Side-chain swaps in a minibinder against a PpiC domain-containing protein

The target is a bacterial PpiC domain-containing protein.

Target sequence: MEEIVKSTIPALILAGALCAPTLAQNQTAPAEKPDTPAAEERPSEEPDHIKVQHILIAFRGTLRGNKDVTRSMEEAKELAYQVLERAQQGEDFDALVKEYTNDQAPGIYAMANNGVTSAQGEYARGTMVGAFGNVGFVLEVGEIGIADFSTATSPFGWHIIKRIE

Starting binder sequence: MENIELAKELIEEFEDELKYILSVEKEELDGLDEEELINLFFWQFRSAIYQYDEDLFYKFSDEEIREVAKEFVESQ

Predicted starting complex, target first:
């Protein structure tokens, strides 16, 4: 912990910690009855549960205190789209994560969709940065997408996201 | 309300890091409007509080953290 705090903690904790790895443990589905109107059709188009793996390509200033990430925003965008292309062409995604991610490897997150009770080990979609859900729940298994930097939904840089379940 | 005051005190511990982020925002992200700046600092403050004290973090709502971020941006 101490070594991580002094040298790499912002990158390691920021991305993983911002996904709130302990929230799913303490936030079960609301105690309120899931009183979803019979006419509501949202769940039929998106899966209730997914598992994604991601690569974070950050730029300077997005990982608080981590000055090891020195690339500019423009450089991060260029790199993210290069890595996306390689991933979509079939390169080993695990290897790309280990080589490029500014988050923790292996970068795997299980999520429950909005209105779905989180299982043990799952994050509720609403507790994570919007990029994971906005991209992840519209991917087919094995498909790879990208979230562009956005202060609202992808505040740490670009995420290359593969749905693995 | 007391959570907001506590969050402000915690954020003061990161003043130098926040000034660095603000300087990089001007260099890299020139043209952000006020709402975008508030989003930026909301996520940075949320991260900072979580890193500082994970148990304390869960006592703050995202709305409270965002209010602190709004006050910070408006004071700059």
């Amino acid at each position: 912990m101490e070594e991580i705090v002094k040298s790499t903690i912002p990158a390691l904790i920021l991305a993983g910690a911002l996904c709130a790895p302990t929230l799913a443990q303490n936030q079960t589905a609301p105690a309120e009855k899931p009183d979803t109107p019979a006419a509501e059709e949202r769940p039929s188009e998106e899966p209730d549960h997914i598992k994604v793996q991601h690569i974070l390509i950050a730029f300077r200033g997005t990982l608080r205190g981590n000055k090891d990430v020195t690339r500019s925003m423009e450089e991060a965008k260029e790199l993210a789209y290069q890595v996306l292309e390689r991933a979509q062409q079939g390169e080993d995604f695990d290897a790309l994560v280990k080589e490029y991610t500014n988050d923790q490897a292996p970068g795997i997150y299980a999520m429950a969709n909005n209105g779905v009770t989180s299982a043990q080990g799952e994050y509720a979609r609403g507790t994570m940065v919007g990029a994971f859900g906005n991209v992840g729940f519209v991917l087919e298994v094995g498909e790879i997408g990208i979230a562009d930097f956005s202060t609202a939904t992808s505040p740490f840089g670009w995420h290359i996201i593969k749905r693995i379940e | 309300m007391e959570n907001i005051e506590l969050a402000k005190e915690l954020i003061e511990e990161f003043e130098d890091e926040l000034k660095y982020i603000l300087s990089v925002e001007k260099e890299e992200l020139d043209g952000l409007d006020e709402e975008e700046l508030i989003n930026l600092f909301f996520w940075q403050f949320r991260s900072a509080i979580y890193q500082y004290d994970e148990d304390l973090f869960y006592k703050f709502s995202d709305e409270e953290i965002r209010e602190v971020a709004k006050e910070f941006v408006e004071s700059q």

All structures and effects described here are predictions from a structural model and have not been verified by measurement.

For the binder's L40A variant, binding to the target probably deteriorates sharply. L40, on the second helix, rests against target T151. With alanine there, the model cannot place the binder reliably, which suggests that leucine's nonpolar bulk helps seat this helix. The starting design remains the baseline.

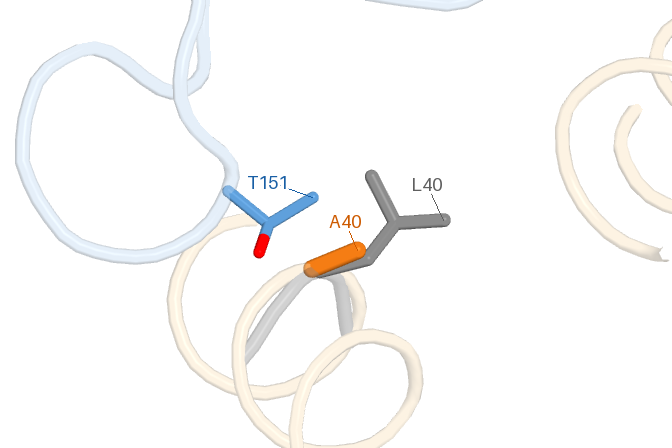
L40A near target T151, with the variant laid onto the earlier pose; the old side chain is gray, the new one orange and target residues blue. Only one of the repeated predictions is pictured each time, with dashes for its possible hydrogen bonds; the text counts only contacts that most of the models share.

In the E27D variant, the binder's predicted hold on the target is essentially unchanged. E27, on the first helix, forms a salt bridge with target R60. The shorter aspartate makes no lasting contact and the binder shifts, so this bridge appears dispensable. The baseline keeps E27.

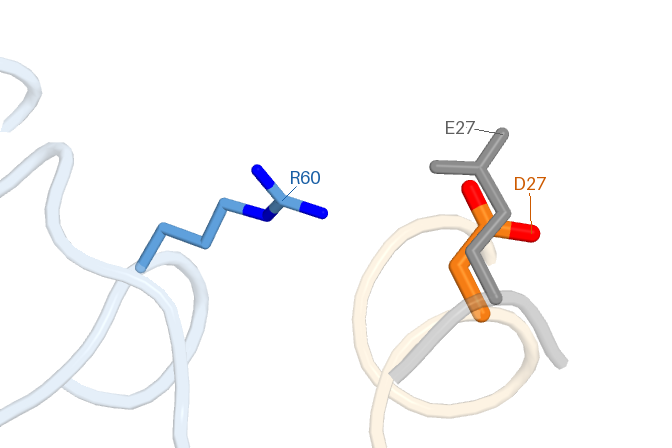
E27D with target R60.

Swapped into the baseline, N39K is expected to impair binding. Both side chains at this second-helix position lie against target T151 and A152. The binder moves, its E17 reaching target G65 and its E36 hydrogen-bonding to T151. These gains do not explain the decline, though a long cation may suit these small, neutral partners poorly. N39 stays.

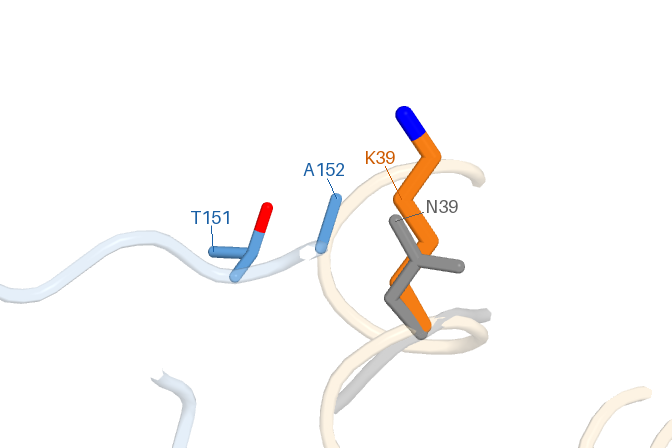
N39K with target T151 and A152.

By the model's reckoning, the V24Y variant is a weaker binder than the baseline. Valine and tyrosine both meet target R60 and G61 from the first helix. The ring finds no new partner and may be too bulky so close to the target loop, and the swap is dropped.

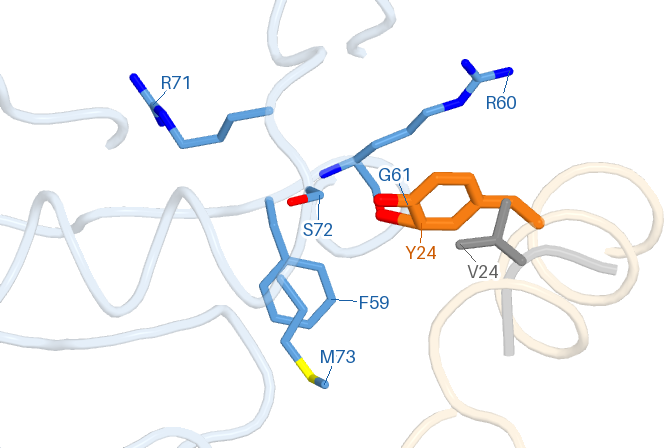
V24Y with target F59, R60, G61, R71, S72 and M73.

For the E54R variant, binding probably persists at about the same level. E54, on the third helix, hydrogen-bonds to target T22, whereas arginine only grazes target A24. The binder shifts and its L29 leaves target M73. Tolerance of a charge reversal suggests a peripheral position, and the baseline stands.

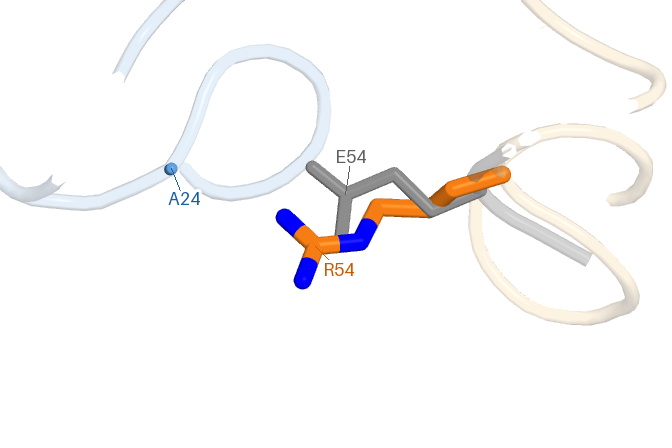
E54R with target A24, the old binder laid onto the new pose.

In the L29M variant, the modelled hold on the target is stronger. L29, in the loop after the first helix, touches target F59, M73 and F149, while methionine keeps only the two phenylalanines. Its flexible, sulfur-containing chain may fit the aromatic rings better than branched leucine does. This variant becomes the baseline.

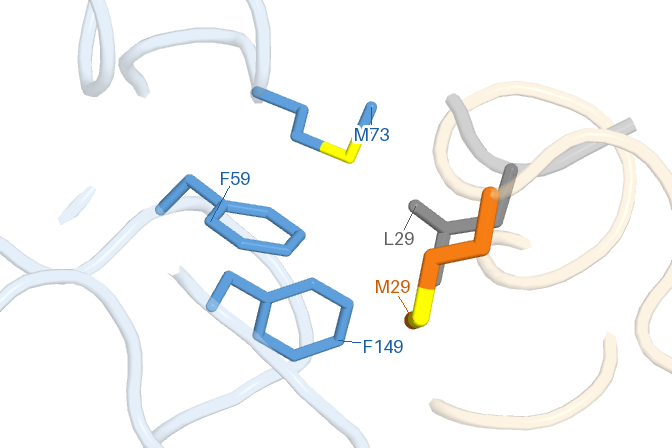
L29M with target F59, M73 and F149.

Introduced into the new baseline, V24N is predicted to impair binding. Valine here lies against target R60, but asparagine meets G61 instead and the binder repositions. A polar amide is plausibly a poor substitute for valine's methyl groups beside the arginine's hydrocarbon stem. V24 is retained.

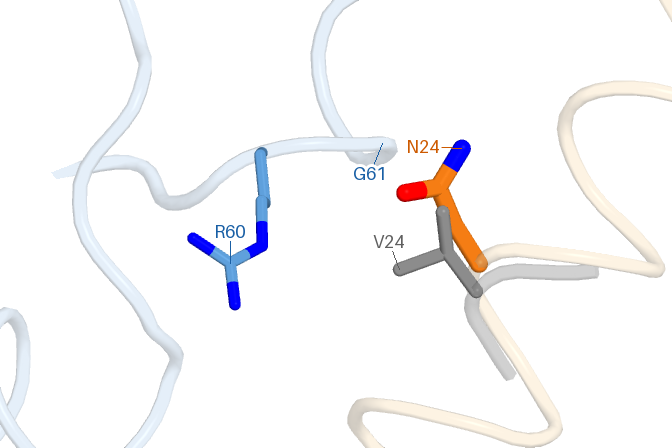
V24N with target R60 and G61.

By the model's reckoning, Y20W+I21S+F60V binds more strongly than the baseline. On the first helix, Y20 only brushes target R60 and G61, and I21 only brushes G61 and R64. Tryptophan spreads its larger ring over target G61, G65, N66 and K67, while serine hydrogen-bonds to the G65 backbone. Binder loop position 60 has no steady partner before or after. In the shifted pose, binder L18 meets target R64, binder E25 meets T62, and binder W43 bonds to the T151 backbone. A closer fit along the target loop may account for the gain, but no single swap can be credited. All three are carried forward.

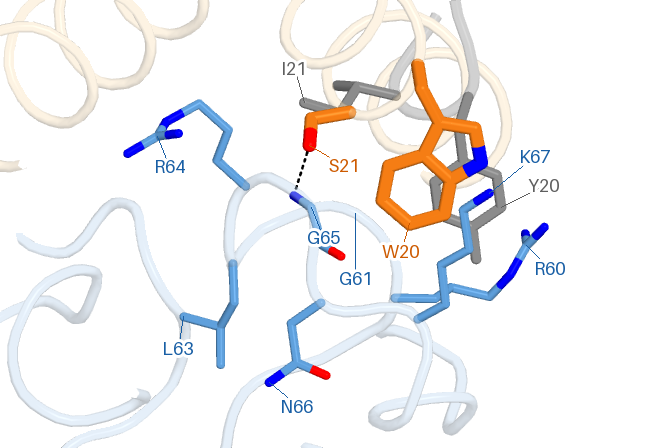
Y20W and I21S with target R60, G61 and L63 through K67.

For the E25L variant, binding probably stays much as it is. E25, on the first helix, touches target G61 and T62, and leucine keeps only G61. As the pose adjusts, binder S21 gains target G61 and binder L40 gains F149 and P155, while binder N39 and W43 lose their hydrogen bonds to T151. Added packing may offset the lost bonds. The baseline keeps E25.

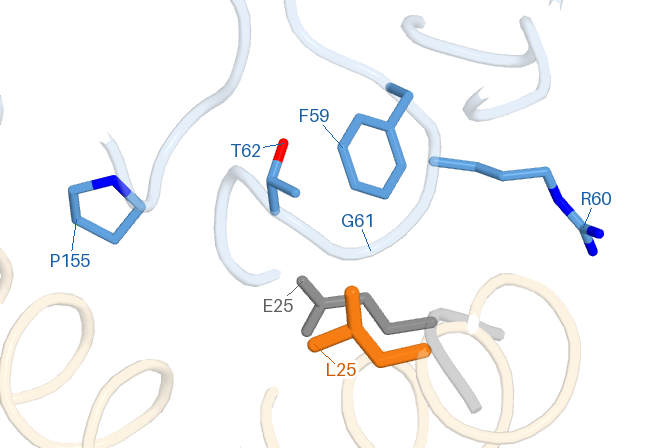
E25L with target F59 through T62 and P155.

In the L18V variant, the binder's hold is predicted to be stronger. Both side chains pack against target R64 from the first helix. Binder E25 gains target F59 and binder E28 gains M73, although binder W20 loses G65 and binder M29 loses F59. The smaller valine may let the helix settle more comfortably, but these mixed changes give no clear explanation. L18V joins the baseline.

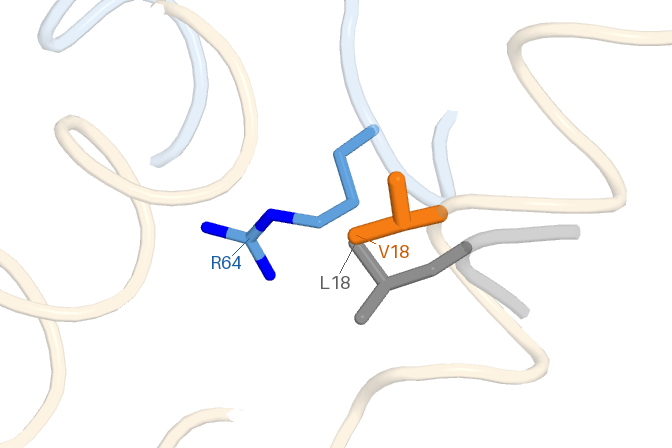
L18V with target R64.

Swapped into the baseline, E28N+E36Q+E54M is expected to impair binding. E28, late in the first helix, touches target F59, R60, S72 and M73, with a salt bridge to R60 and a hydrogen bond to the M73 backbone. The shorter, neutral asparagine touches F59 and bonds to the R60 backbone instead. Binder Q36 keeps glutamate's contact with target T151, and M54 gives up a faint contact with target T22 and L23. Loss of the E28 network is a plausible cause, though it is not isolated. None of the swaps is kept.

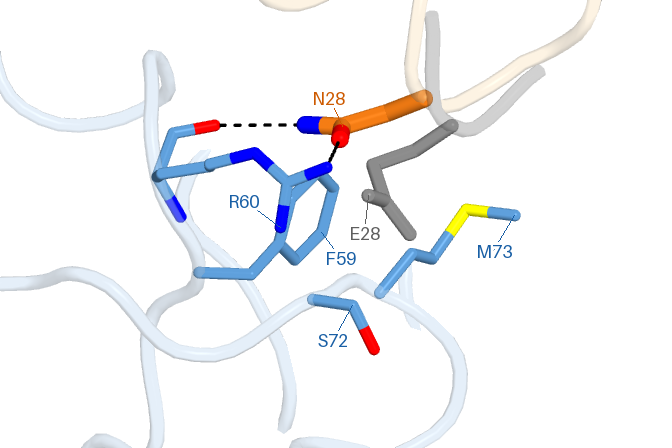
E28N with target F59, R60, S72 and M73.

By the model's reckoning, V24N on the present baseline gives a much weaker binder. Valine now packs against both target R60 and G61, and asparagine holds neither. Binder E25 leaves target F59 and T62 for a salt bridge with R60, and binder M29 loses F149. Valine thus seems to help position its neighbors, and it stays.

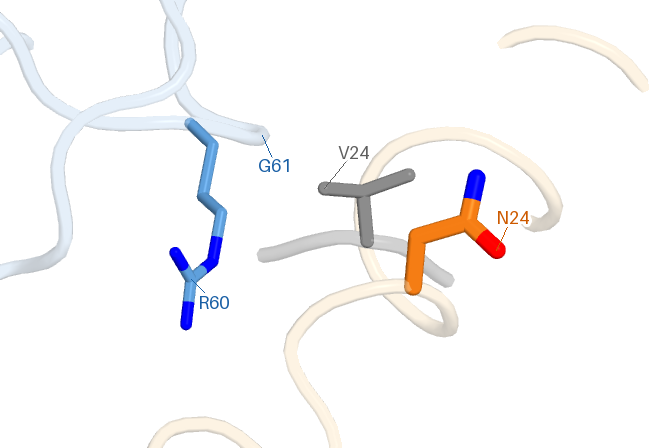
V24N with target R60 and G61.

For the V24T+N39D+S47D variant, binding probably deteriorates greatly. Threonine, shaped like valine but more polar, only skims target R60 and G61. D39 preserves asparagine's contacts with target T151 and A152. On the second helix, S47 lightly touches target L14 and R64, whereas D47 meets target L18 and forms a salt bridge with R64. Meanwhile, binder E25 takes over the R60 bridge from binder E28. The loosening at position 24 echoes the previous step, but either added charge could contribute. The baseline is unchanged.

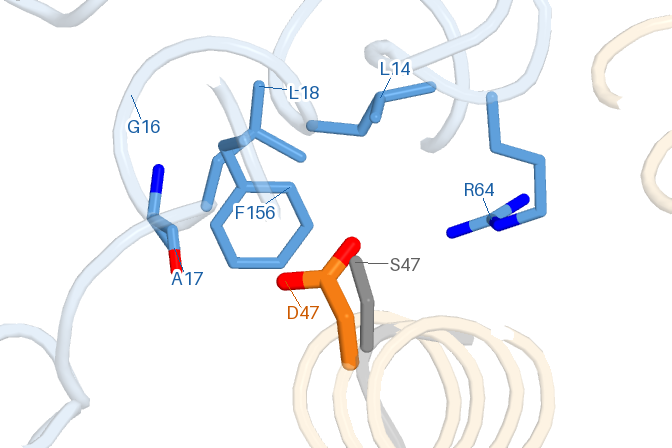
S47D with target L14, G16, A17, L18, R64 and F156.

In the L40F variant, the predicted hold is far weaker. Leucine sits against target T151, while phenylalanine makes only glancing contact with T151 and G61. Binder N39 loses its hydrogen bond to T151, and binder E25 loses target G61 and T62. Taken with the alanine result, this suggests a site that needs leucine's intermediate size and shape. L40 remains.

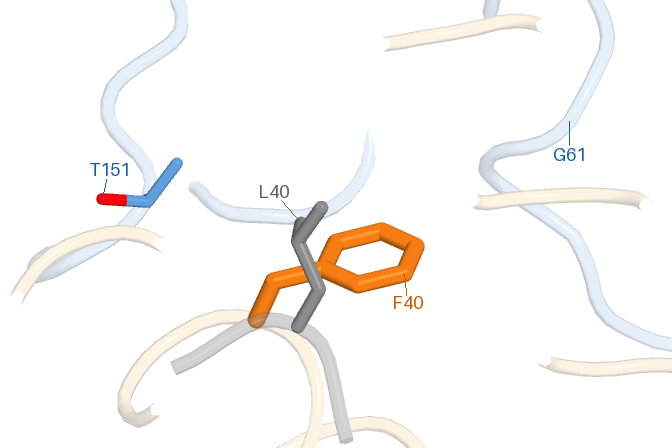
L40F with target G61 and T151.

Placed in the baseline, M29D is expected to impair binding severely. Methionine rests on target F149, but aspartate finds no stable partner, as might be expected of a short anion facing a hydrophobic patch. The binder shifts, its D30 pairing with target R60 and its E25 losing F59, G61 and T62. M29 is kept.

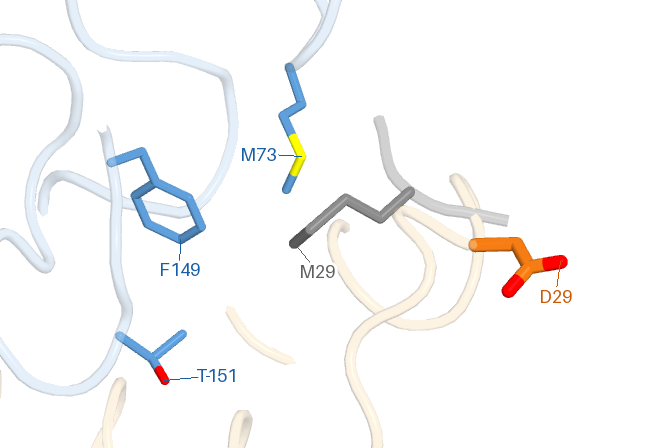
M29D with target M73, F149 and T151.

By the model's reckoning, E25H+M29L+S61Y binds far more weakly than the baseline. Unlike glutamate, H25 misses target F59, though it keeps G61 and T62 and bonds to the G61 backbone. L29 adds target M73 to methionine's F149 contact. Binder S61, in a loop, touches target P34, whereas tyrosine has no steady partner. In the altered pose, binder E28 no longer packs against target R60, and binder W43 loses its bond to the A152 backbone. Leucine was less favorable at position 29 earlier, but the three effects cannot be separated, and all are discarded.

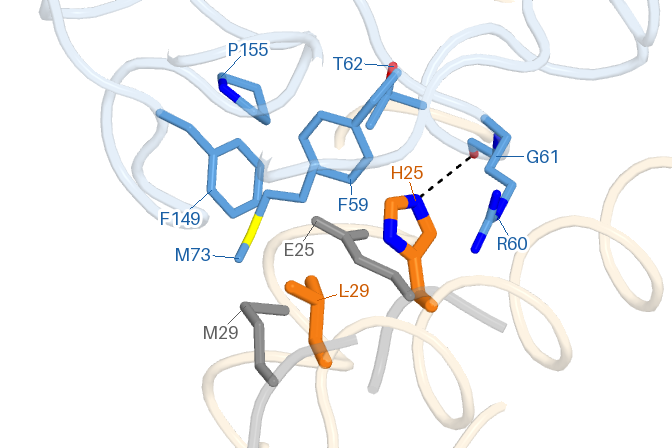
E25H and M29L with target F59 through T62, M73, F149 and P155.

The best design overall carries L18V+Y20W+I21S+L29M+F60V. It is predicted to bind far better than the starting design, and its interface is modelled with confidence.

Final binder sequence: MENIELAKELIEEFEDEVKWSLSVEKEEMDGLDEEELINLFFWQFRSAIYQYDEDLFYKVSDEEIREVAKEFVESQ

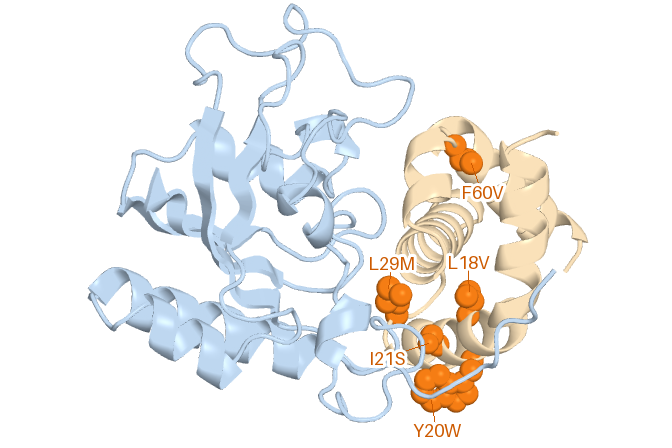
The final complex, with the target pale blue, the binder pale orange and side chains that differ from the start shown as orange spheres.

The predictions favor a binder that fits closely against two target regions, the F59 to K67 loop and the stretch from F149 to F156. Against the first, they favor compact, nonpolar valines at binder positions 18 and 24, and W20 with S21, which were tested only as part of a group. Binder E17 and E28 form salt bridges with target R64 and R60, and binder Q44 bonds to the T62 backbone.

Against the second region, they favor a flexible, hydrophobic methionine at binder position 29, a neutral asparagine at 39 and leucine at 40. Binder W43, never varied, covers target V129, P155 and F156 and bonds to the backbone of T151 and A152.

Binder positions 25, 27 and 54 each tolerate the one swap tested alone. The predictions disfavor a bulky or polar residue at 24, lysine at 39, aspartate at 29, and either shrinking or enlarging L40. New salt bridges appear in several variants predicted to bind much more weakly, so they seem a poor trade for snug packing.